# Antibody Fv design against an actinomycete polymer-forming cytoskeletal protein

The target was a polymer-forming cytoskeletal protein from Actinomycetes, or possibly one domain of it.

Target sequence: MRTENGKIENRTTLTEYLQLHGMWVGDCTVTHGAHLQLHGTITGDLTVGKGSTATVHGMVSGHLTAIGRVEVAGMVVGRATGGGLTVARGAHVGR

Starting antibody Fv: VH: EVQLVESGGGLVQPGGSLRLSCAASGFTLSDYWIHWVRKAPGKGLEWVARIDPDDGETRYADSVKGRFTISADTSKNTAYLQMNSLRAEDTAVYYCSRDDANGPRRFDYWGQGTLVTVSS VL: DIQMTQSPSSLSASVGDRVTITCRASQDIIDYLAWYQEKPGKAPKLLIYSADKLQSGVPSRFSGSRSGTDFTLTISSLQPEDFATYYCQQSINLPWTFGQGTKVEIK

Co-folded model of the target and the binder:
Amino acid sequence: MRTENGKIENRTTLTEYLQLHGMWVGDCTVTHGAHLQLHGTITGDLTVGKGSTATVHGMVSGHLTAIGRVEVAGMVVGRATGGGLTVARGAHVGR
Amino acid sequence: EVQLVESGGGLVQPGGSLRLSCAASGFTLSDYWIHWVRKAPGKGLEWVARIDPDDGETRYADSVKGRFTISADTSKNTAYLQMNSLRAEDTAVYYCSRDDANGPRRFDYWGQGTLVTVSS
Amino acid sequence: DIQMTQSPSSLSASVGDRVTITCRASQDIIDYLAWYQEKPGKAPKLLIYSADKLQSGVPSRFSGSRSGTDFTLTISSLQPEDFATYYCQQSINLPWTFGQGTKVEIK
Repeated sequence: MRTENGKIENRTTLTEYLQLHGMWVGDCTVTHGAHLQLHGTITGDLTVGKGSTATVHGMVSGHLTAIGRVEVAGMVVGRATGGGLTVARGAHVGR
Repeated sequence: EVQLVESGGGLVQPGGSLRLSCAASGFTLSDYWIHWVRKAPGKGLEWVARIDPDDGETRYADSVKGRFTISADTSKNTAYLQMNSLRAEDTAVYYCSRDDANGPRRFDYWGQGTLVTVSS
Repeated sequence: DIQMTQSPSSLSASVGDRVTITCRASQDIIDYLAWYQEKPGKAPKLLIYSADKLQSGVPSRFSGSRSGTDFTLTISSLQPEDFATYYCQQSINLPWTFGQGTKVEIK
């Protein structure tokens, strides 16, 4: 199990569990059954593939596509779409 | 009705090989991730391997990496576990189970199990 | 790997008793927790998934709950067919790991 407090750069995919308090620079695709626990920020788009999951307590600066299960408790600045999406009371999702 | 049926277990000496099969019926294999889970005598359940039959992606427990290979043949709706370099600690009942890739993570159906005994 | 610690390892109970089994995760697993029942010579049977969701076909006397990393399986009124071994299992990250089991026996 991995916790990251700093920046992640030059990566586009997540294939293992990550608890992120820092920043993912650019787009992030969660795949292969991984889980993203986001307390920090994704500066690009977040895509969560089938069988993969995420919890967004922090922020996604771009768009969210939730094929797998995603609970948004924080903020998605862009659009949030997909059959796996759940938006908690008090969360902010763009149009 | 959903069914998973394991076969291919038996008695084998250390260093030997066996191939287990998991025949699925009542559902399409490629809609699910297929797992192998084992239970050694007097011990609890241990996850062994997973395959996504849709893209062939596999994952293994550290205890079996390099020795076991999980595979799937979607035309036969069957998954396999090739077990090489078998050790006494691999002795267990081996179950296959399914995990709905589009649903909650759970093993909702299990096969009856097949016994693998590794003994001199 | 995430360690799942069950308590107790075994217990003795009578038909009609309320039985509680606990499971503690070594890390936060949110609600990615399932409970299985295992009887001798039979495959495990799913009872509870997502910490507190009852699997279809499972009697309502079974329930699950979560408090942080502590999880509880409750059987509200034990029946003769409930004498078995129970396992918790986390599914947040591979390897998916099981508790060591809790054997529920006739008093």

The site on the target comprised strand residues Q19, H35, Q37, S52, T53 and R69, and loop residues T15, E16, Y17, H32, G33, A34, K50 and G51. Numbering is sequential along each chain and follows no antibody scheme. Every structure and outcome here was computed, and nothing was measured.

At the start, the heavy chain covered the target loops around H32 and K50, while the light chain met target M1, Y17, H35, T53 and R69. Each variant was built from, and compared with, the best design so far, called the incumbent.

1. Heavy-chain W33F with light-chain D31T and Y32L greatly reduced predicted binding. W33 had rested on target H32, G33 and G51, D31 had formed a salt bridge with target R69, and Y32 had contacted target H35 and hydrogen-bonded to T53. The variant could not be placed reliably. A smaller ring, a lost charge and a lost phenol could each have contributed.

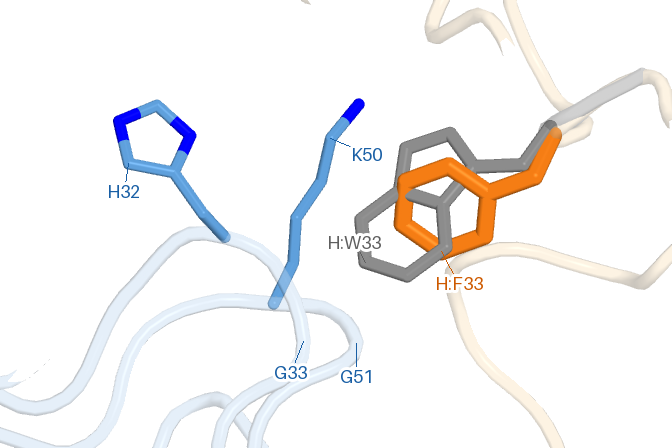
Heavy-chain W33F overlaid on the earlier pose, with the old side chain gray, the new one orange, and target H32, G33, K50 and G51 blue. Dashes in these pictures mark polar contacts in a single prediction; some don't hold up in repeat predictions, and the text doesn't count them.

2. Heavy-chain R105F with light-chain Q27V and I92K was far inferior by the score. R105, in CDR-H3, had hydrogen-bonded to target T53 and the backbone of G33, A34 and G51, which a phenyl ring cannot do. Q27 had touched target M1, and I92 had offered a nonpolar surface to target Y17 and H35, where lysine may fit poorly. No dependable pose emerged.

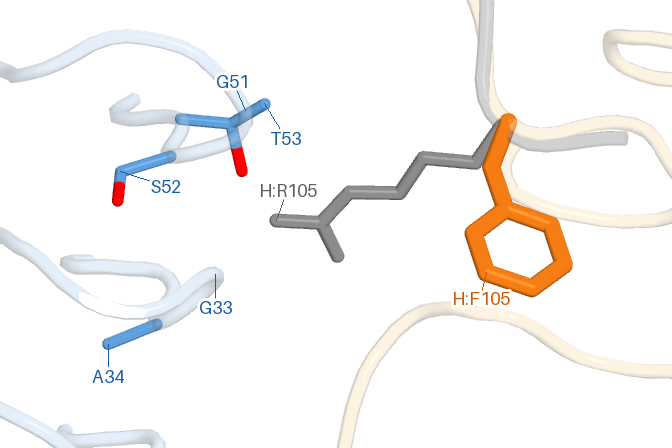
Heavy-chain R105F overlaid on the earlier pose, beside target G33, A34, G51 and T53.

3. Heavy-chain E57L with light-chain N93I was expected to reduce affinity. Leucine gave up the CDR-H2 contact with target H32, while isoleucine in CDR-L3 kept target Y17 and reached R2. The pose shifted, adding a hydrogen bond from the light-chain L94 backbone to target R2 but separating heavy-chain W33, D54 and R59 from target G51, K50 and T15, respectively. Those losses apparently outweighed the gains.

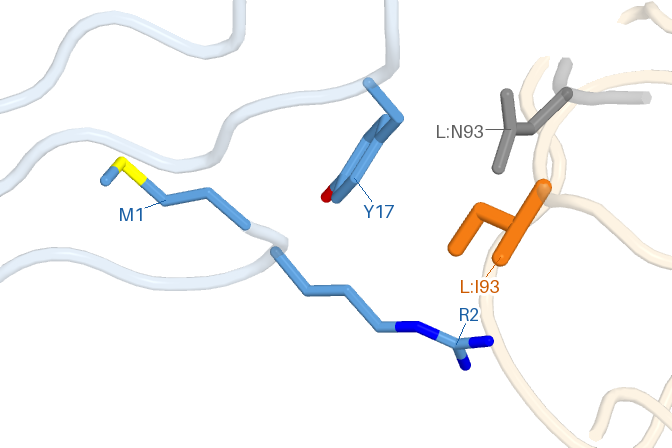
Light-chain N93I with target M1, R2 and Y17.

4. With heavy-chain R105Y and light-chain D31S, predicted binding fell sharply. Tyrosine's single hydroxyl probably could not replace arginine's hydrogen bonds to the target backbone, and serine lacked the charge that had paired D31 with target R69. The resulting pose was too uncertain to interpret.

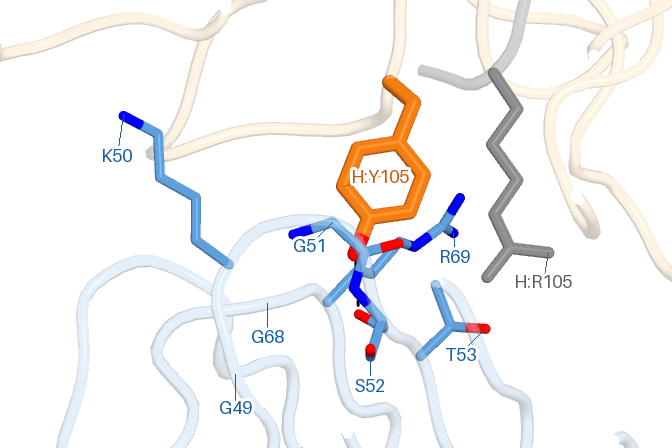
Heavy-chain R105Y near target K50, G51, S52, T53 and R69.

5. Heavy-chain G103E with light-chain Q27L improved predicted binding, and both were carried forward in a new incumbent. Position 103, in CDR-H3, had no stable target contact before or after, and L27, in CDR-L1, lay against target M1 as glutamine had. Leucine may suit the nonpolar methionine better, but the contacts alone did not explain the gain.

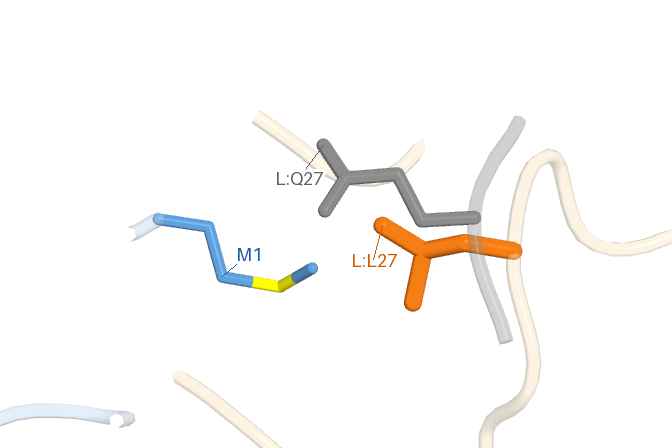
Light-chain Q27L with target M1.

6. Heavy-chain E103G with light-chain L27Q and D31S was inferior by the score. G103 only grazed target R69, while Q27 stayed on target M1 and hydrogen-bonded to its backbone. S31 lost the salt bridge to target R69, and heavy-chain R59 lost its bond to target T15. Added light-chain contacts with target H35 and Y17 evidently did not compensate.

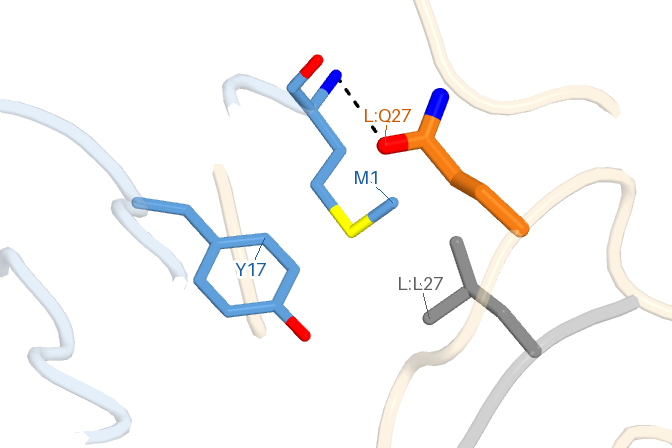
Light-chain L27Q with target M1 and Y17.

7. Heavy-chain R59L with light-chain I92V and N93Y was expected to reduce affinity greatly. R59 had hydrogen-bonded to the backbone of target T15, which a leucine side chain cannot do. In CDR-L3, I92 and N93 had both lain against target Y17, with I92 also meeting H35. Shrinking one while enlarging the other may have spoiled that fit, though no reliable pose was available to show it.

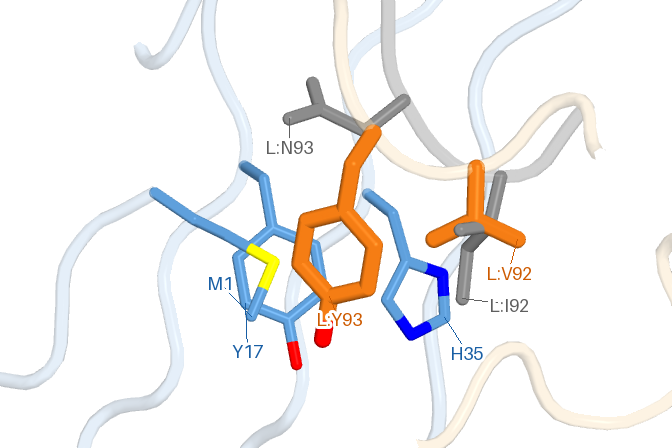
Light-chain I92V and N93Y overlaid on the earlier pose, beside target M1, Y17 and H35.

8. Light-chain L27Q and D31S, this time with heavy-chain E103 retained, strongly reduced predicted binding. Q27 contacted target R2 instead of M1, and S31 again lost the bridge to target R69. Light-chain Y32 traded its packing against target T53 for contacts with H35, and heavy-chain R59 released target T15. The drop exceeded that of variant 6, suggesting that E103 was no help in this background.

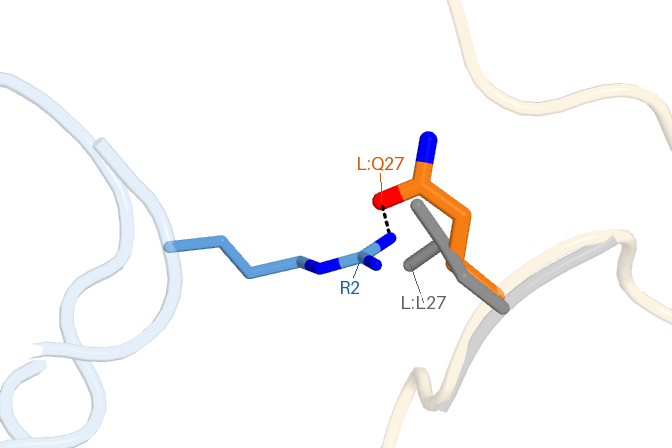
Light-chain L27Q beside target R2, with the old binder overlaid on the new pose.

9. Heavy-chain D52H with light-chain I30A proved far inferior by the score. Both original residues had made only glancing contact, D52 with target K50 and I30 with target H35, Q37 and T55. The variant had no trustworthy pose. Losing a negative charge near lysine or weakening the loops' support may have mattered, but such slight contacts did not explain so large a drop.

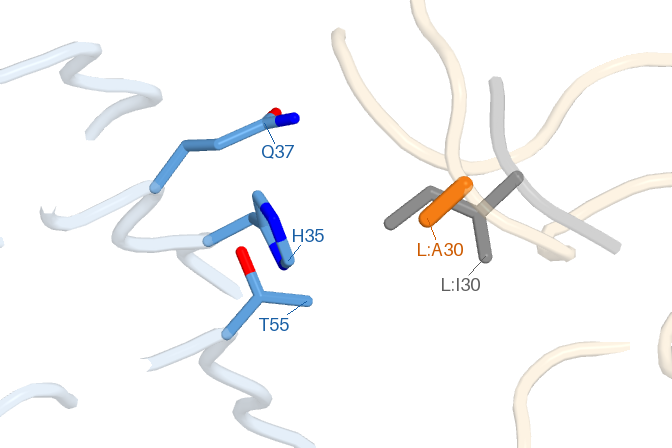
Light-chain I30A with target H35, Q37 and T55.

10. Predicted binding was much reduced by heavy-chain W33Q, A101Q and R105S. All three original residues had converged on target G51: W33 through packing, A101 through a backbone-to-backbone hydrogen bond, and R105 through its side chain. Removing the indole and guanidinium groups together probably stripped away much of this patch, and the Fv could no longer be positioned with confidence.

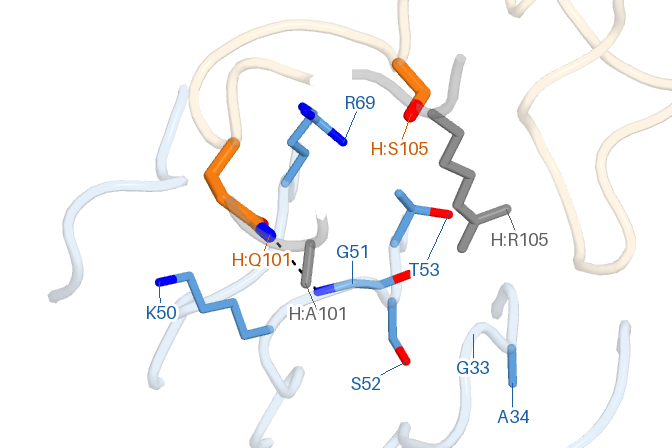
Heavy-chain R105S and A101Q near target G33, A34, K50, G51 and T53.

11. Heavy-chain W33N and D55I with light-chain I92P were expected to weaken affinity severely. Asparagine lacked the broad face that W33 had laid on the target loops, and proline may have distorted CDR-L3 where I92 had met target Y17 and H35. D55 had only brushed target H32. The new pose was unreliable, and the effects could not be separated.

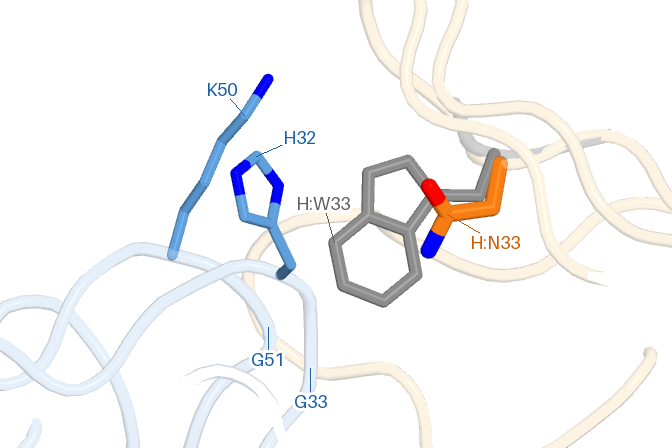
Heavy-chain W33N overlaid on the earlier pose, beside target H32, G33, K50 and G51.

12. Heavy-chain E57L and R105L with light-chain I30S were far inferior by the score. E57 had lain against target H32, and I30 at the fringe of the target strands. No credible pose was found. Like the other replacements for R105, leucine could not donate hydrogen bonds to several backbone carbonyls at once, a plausible common cause.

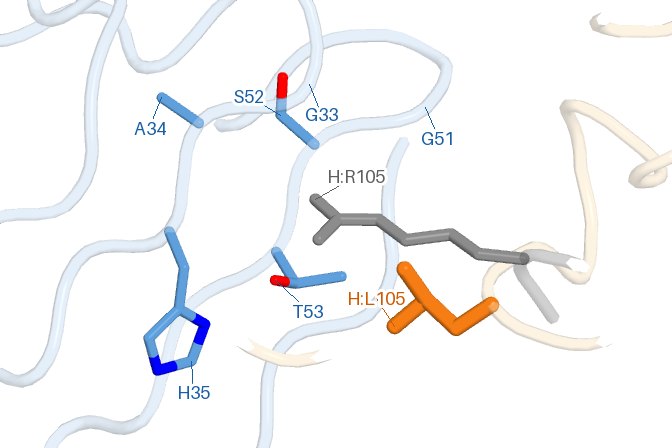
Heavy-chain R105L near target G33, A34, H35, G51 and T53.

13. Heavy-chain A101V and F107L, both in CDR-H3, were expected to enhance affinity and passed into the incumbent. V101 kept alanine's packing against target K50 and its backbone bond to G51, while position 107 still made no lasting target contact. Heavy-chain P104 now met target G51, the light-chain D28 backbone bonded to target Y17, and light-chain Y32 packed against target H35. A subtle reseating of the loops may explain the gain.

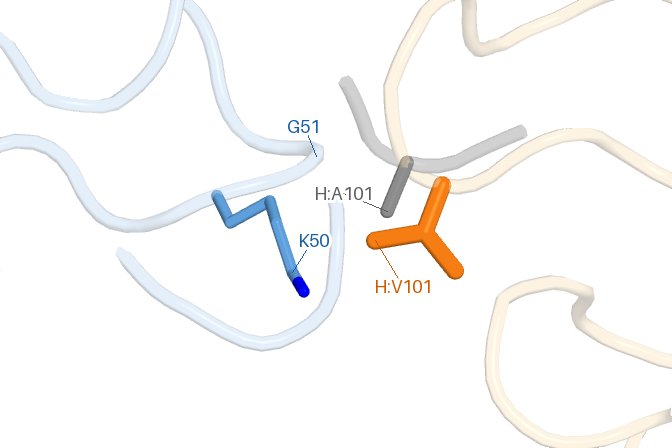
Heavy-chain A101V with target K50 and G51.

14. Heavy-chain D31N and E57K reduced predicted binding. Position 31, in CDR-H1, had no stable target contact in either form, and K57 still lay against target H32. Heavy-chain R105 gained packing against target T53, but light-chain D28 and N93 lost their hydrogen bonds to target Y17. Both substitutions made the heavy chain more positive, which may be unfavorable near target K50.

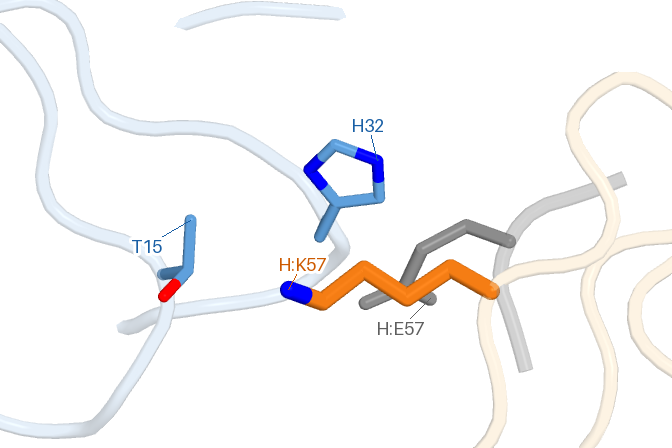
Heavy-chain E57K with target T15 and H32.

15. Heavy-chain D99Q and N102D with light-chain D31S were superior by the score, and all three were carried forward. In CDR-H3, position 99 made no stable target contact either way, while position 102 left target K50 and grazed R69. Heavy-chain D52 and D54 now formed salt bridges with K50, and heavy-chain W33 packed against it in place of V101. This charge pairing plausibly outweighed lost hydrogen bonds to target H32 and T15. Unlike in earlier variants, light-chain D31 had already lost its bridge to target R69, so serine may have cost little.

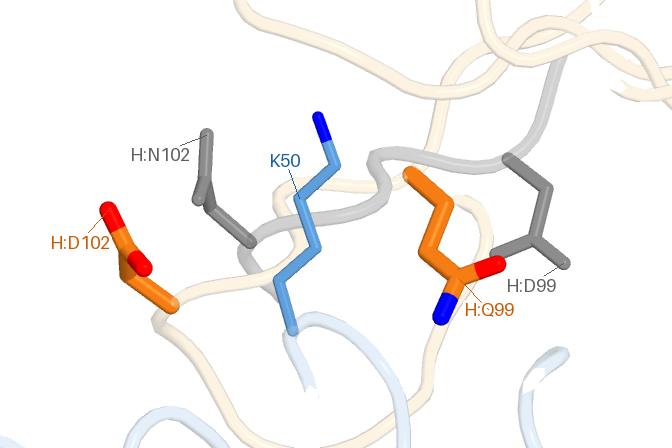
Heavy-chain N102D and D99Q with target K50.

16. Heavy-chain R50I and D54Y, both in CDR-H2, greatly reduced predicted binding. R50 had hydrogen-bonded to the backbone of target H32, and D54 had paired with target K50. Isoleucine has no side-chain donor and tyrosine no negative charge, which may be why the model could not settle on a pose.

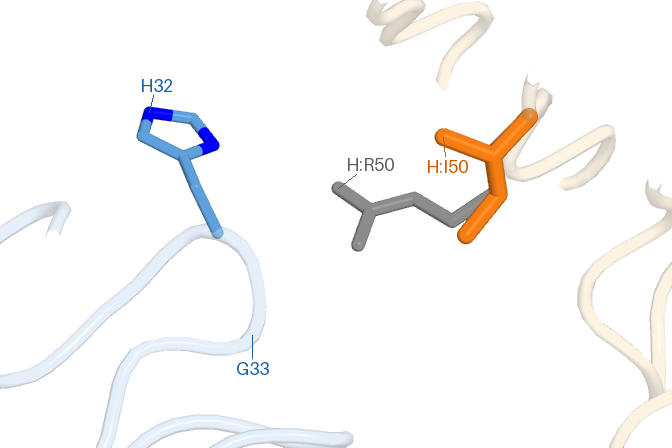
Heavy-chain R50I overlaid on the earlier pose, beside target H32 and G33.

17. For heavy-chain W33F and V101G, expected affinity dropped steeply. W33 had covered target G33, K50 and G51, whereas F33 scarcely reached K50, and glycine lost valine's contact with G51. Heavy-chain E57 and light-chain D28 also lost hydrogen bonds to target H32 and Q19, respectively, and heavy-chain R105 no longer packed against target T53. The smaller residues probably left the area around G51 underfilled.

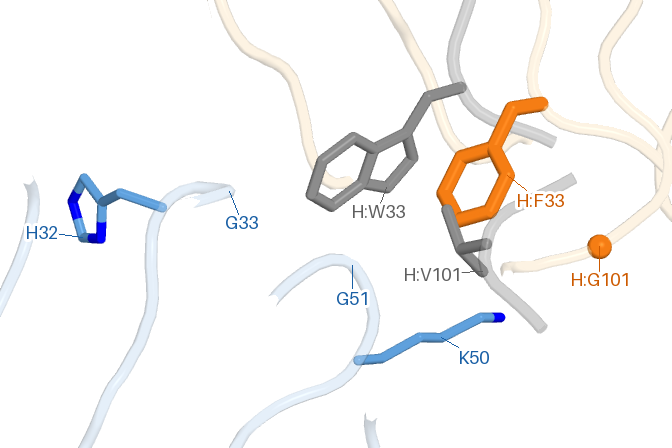
Heavy-chain W33F and V101G with target H32, G33, K50 and G51.

18. Light-chain L27Q and L94P were far inferior by the score. L27 had by then come to rest on target Y17, a contact glutamine did not keep. Position 94 had no stable target contact either way, though proline may have reshaped CDR-L3. The heavy-chain contacts also changed: W33 moved from target K50 to H32, R59 moved from target H32 to T15, and E57 lost its hydrogen bond to H32.

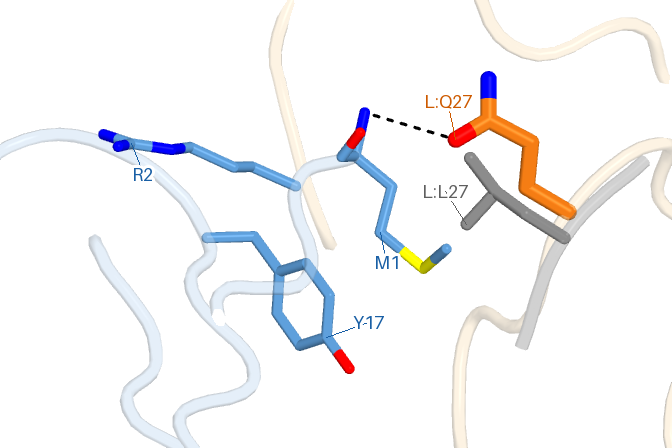
Light-chain L27Q with target M1, R2 and Y17.

The best design overall was variant 15, with a confidently modelled interface and predicted binding far above the start. It carried heavy-chain D99Q, A101V, N102D, G103E and F107L, and light-chain Q27L and D31S.

Final design: VH: EVQLVESGGGLVQPGGSLRLSCAASGFTLSDYWIHWVRKAPGKGLEWVARIDPDDGETRYADSVKGRFTISADTSKNTAYLQMNSLRAEDTAVYYCSRQDVDEPRRLDYWGQGTLVTVSS VL: DIQMTQSPSSLSASVGDRVTITCRASLDIISYLAWYQEKPGKAPKLLIYSADKLQSGVPSRFSGSRSGTDFTLTISSLQPEDFATYYCQQSINLPWTFGQGTKVEIK

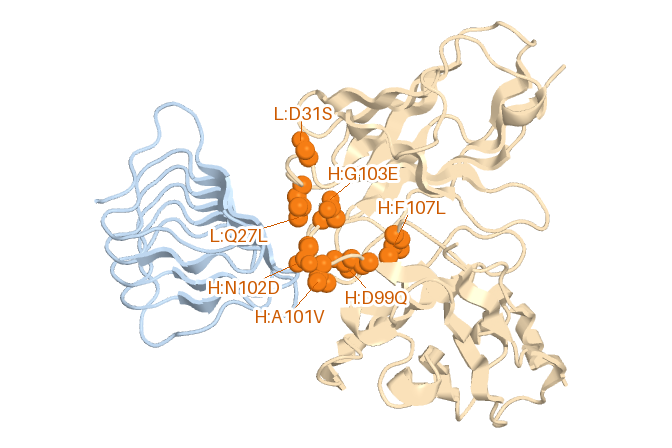
The final complex, with the target pale blue, the binder pale orange, and side chains that differ from the start as orange spheres.

The predictions favored a heavy chain that fitted the target's glycine-containing loops and satisfied their exposed backbone. That meant a broad aromatic ring at W33, a compact nonpolar side chain at V101, and arginine donors at R50 and R105. They also favored acidic heavy-chain D52 and D54 around target K50, and a hydrogen-bonding E57 beside target H32. On the light chain, the preferred arrangement put nonpolar L27 and I92 against target Y17, with hydrogen bonds from D28 and N93 to the same residue, and used the phenol of Y32 to engage target H35 and T53.

The predictions disfavored variants that shrank heavy-chain W33, replaced those arginines, removed the acidic groups of CDR-H2, returned light-chain L27 to glutamine or introduced proline into CDR-L3. Because every variant combined substitutions, these preferences were inferred from contacts and recurring patterns, and none was established for a single position.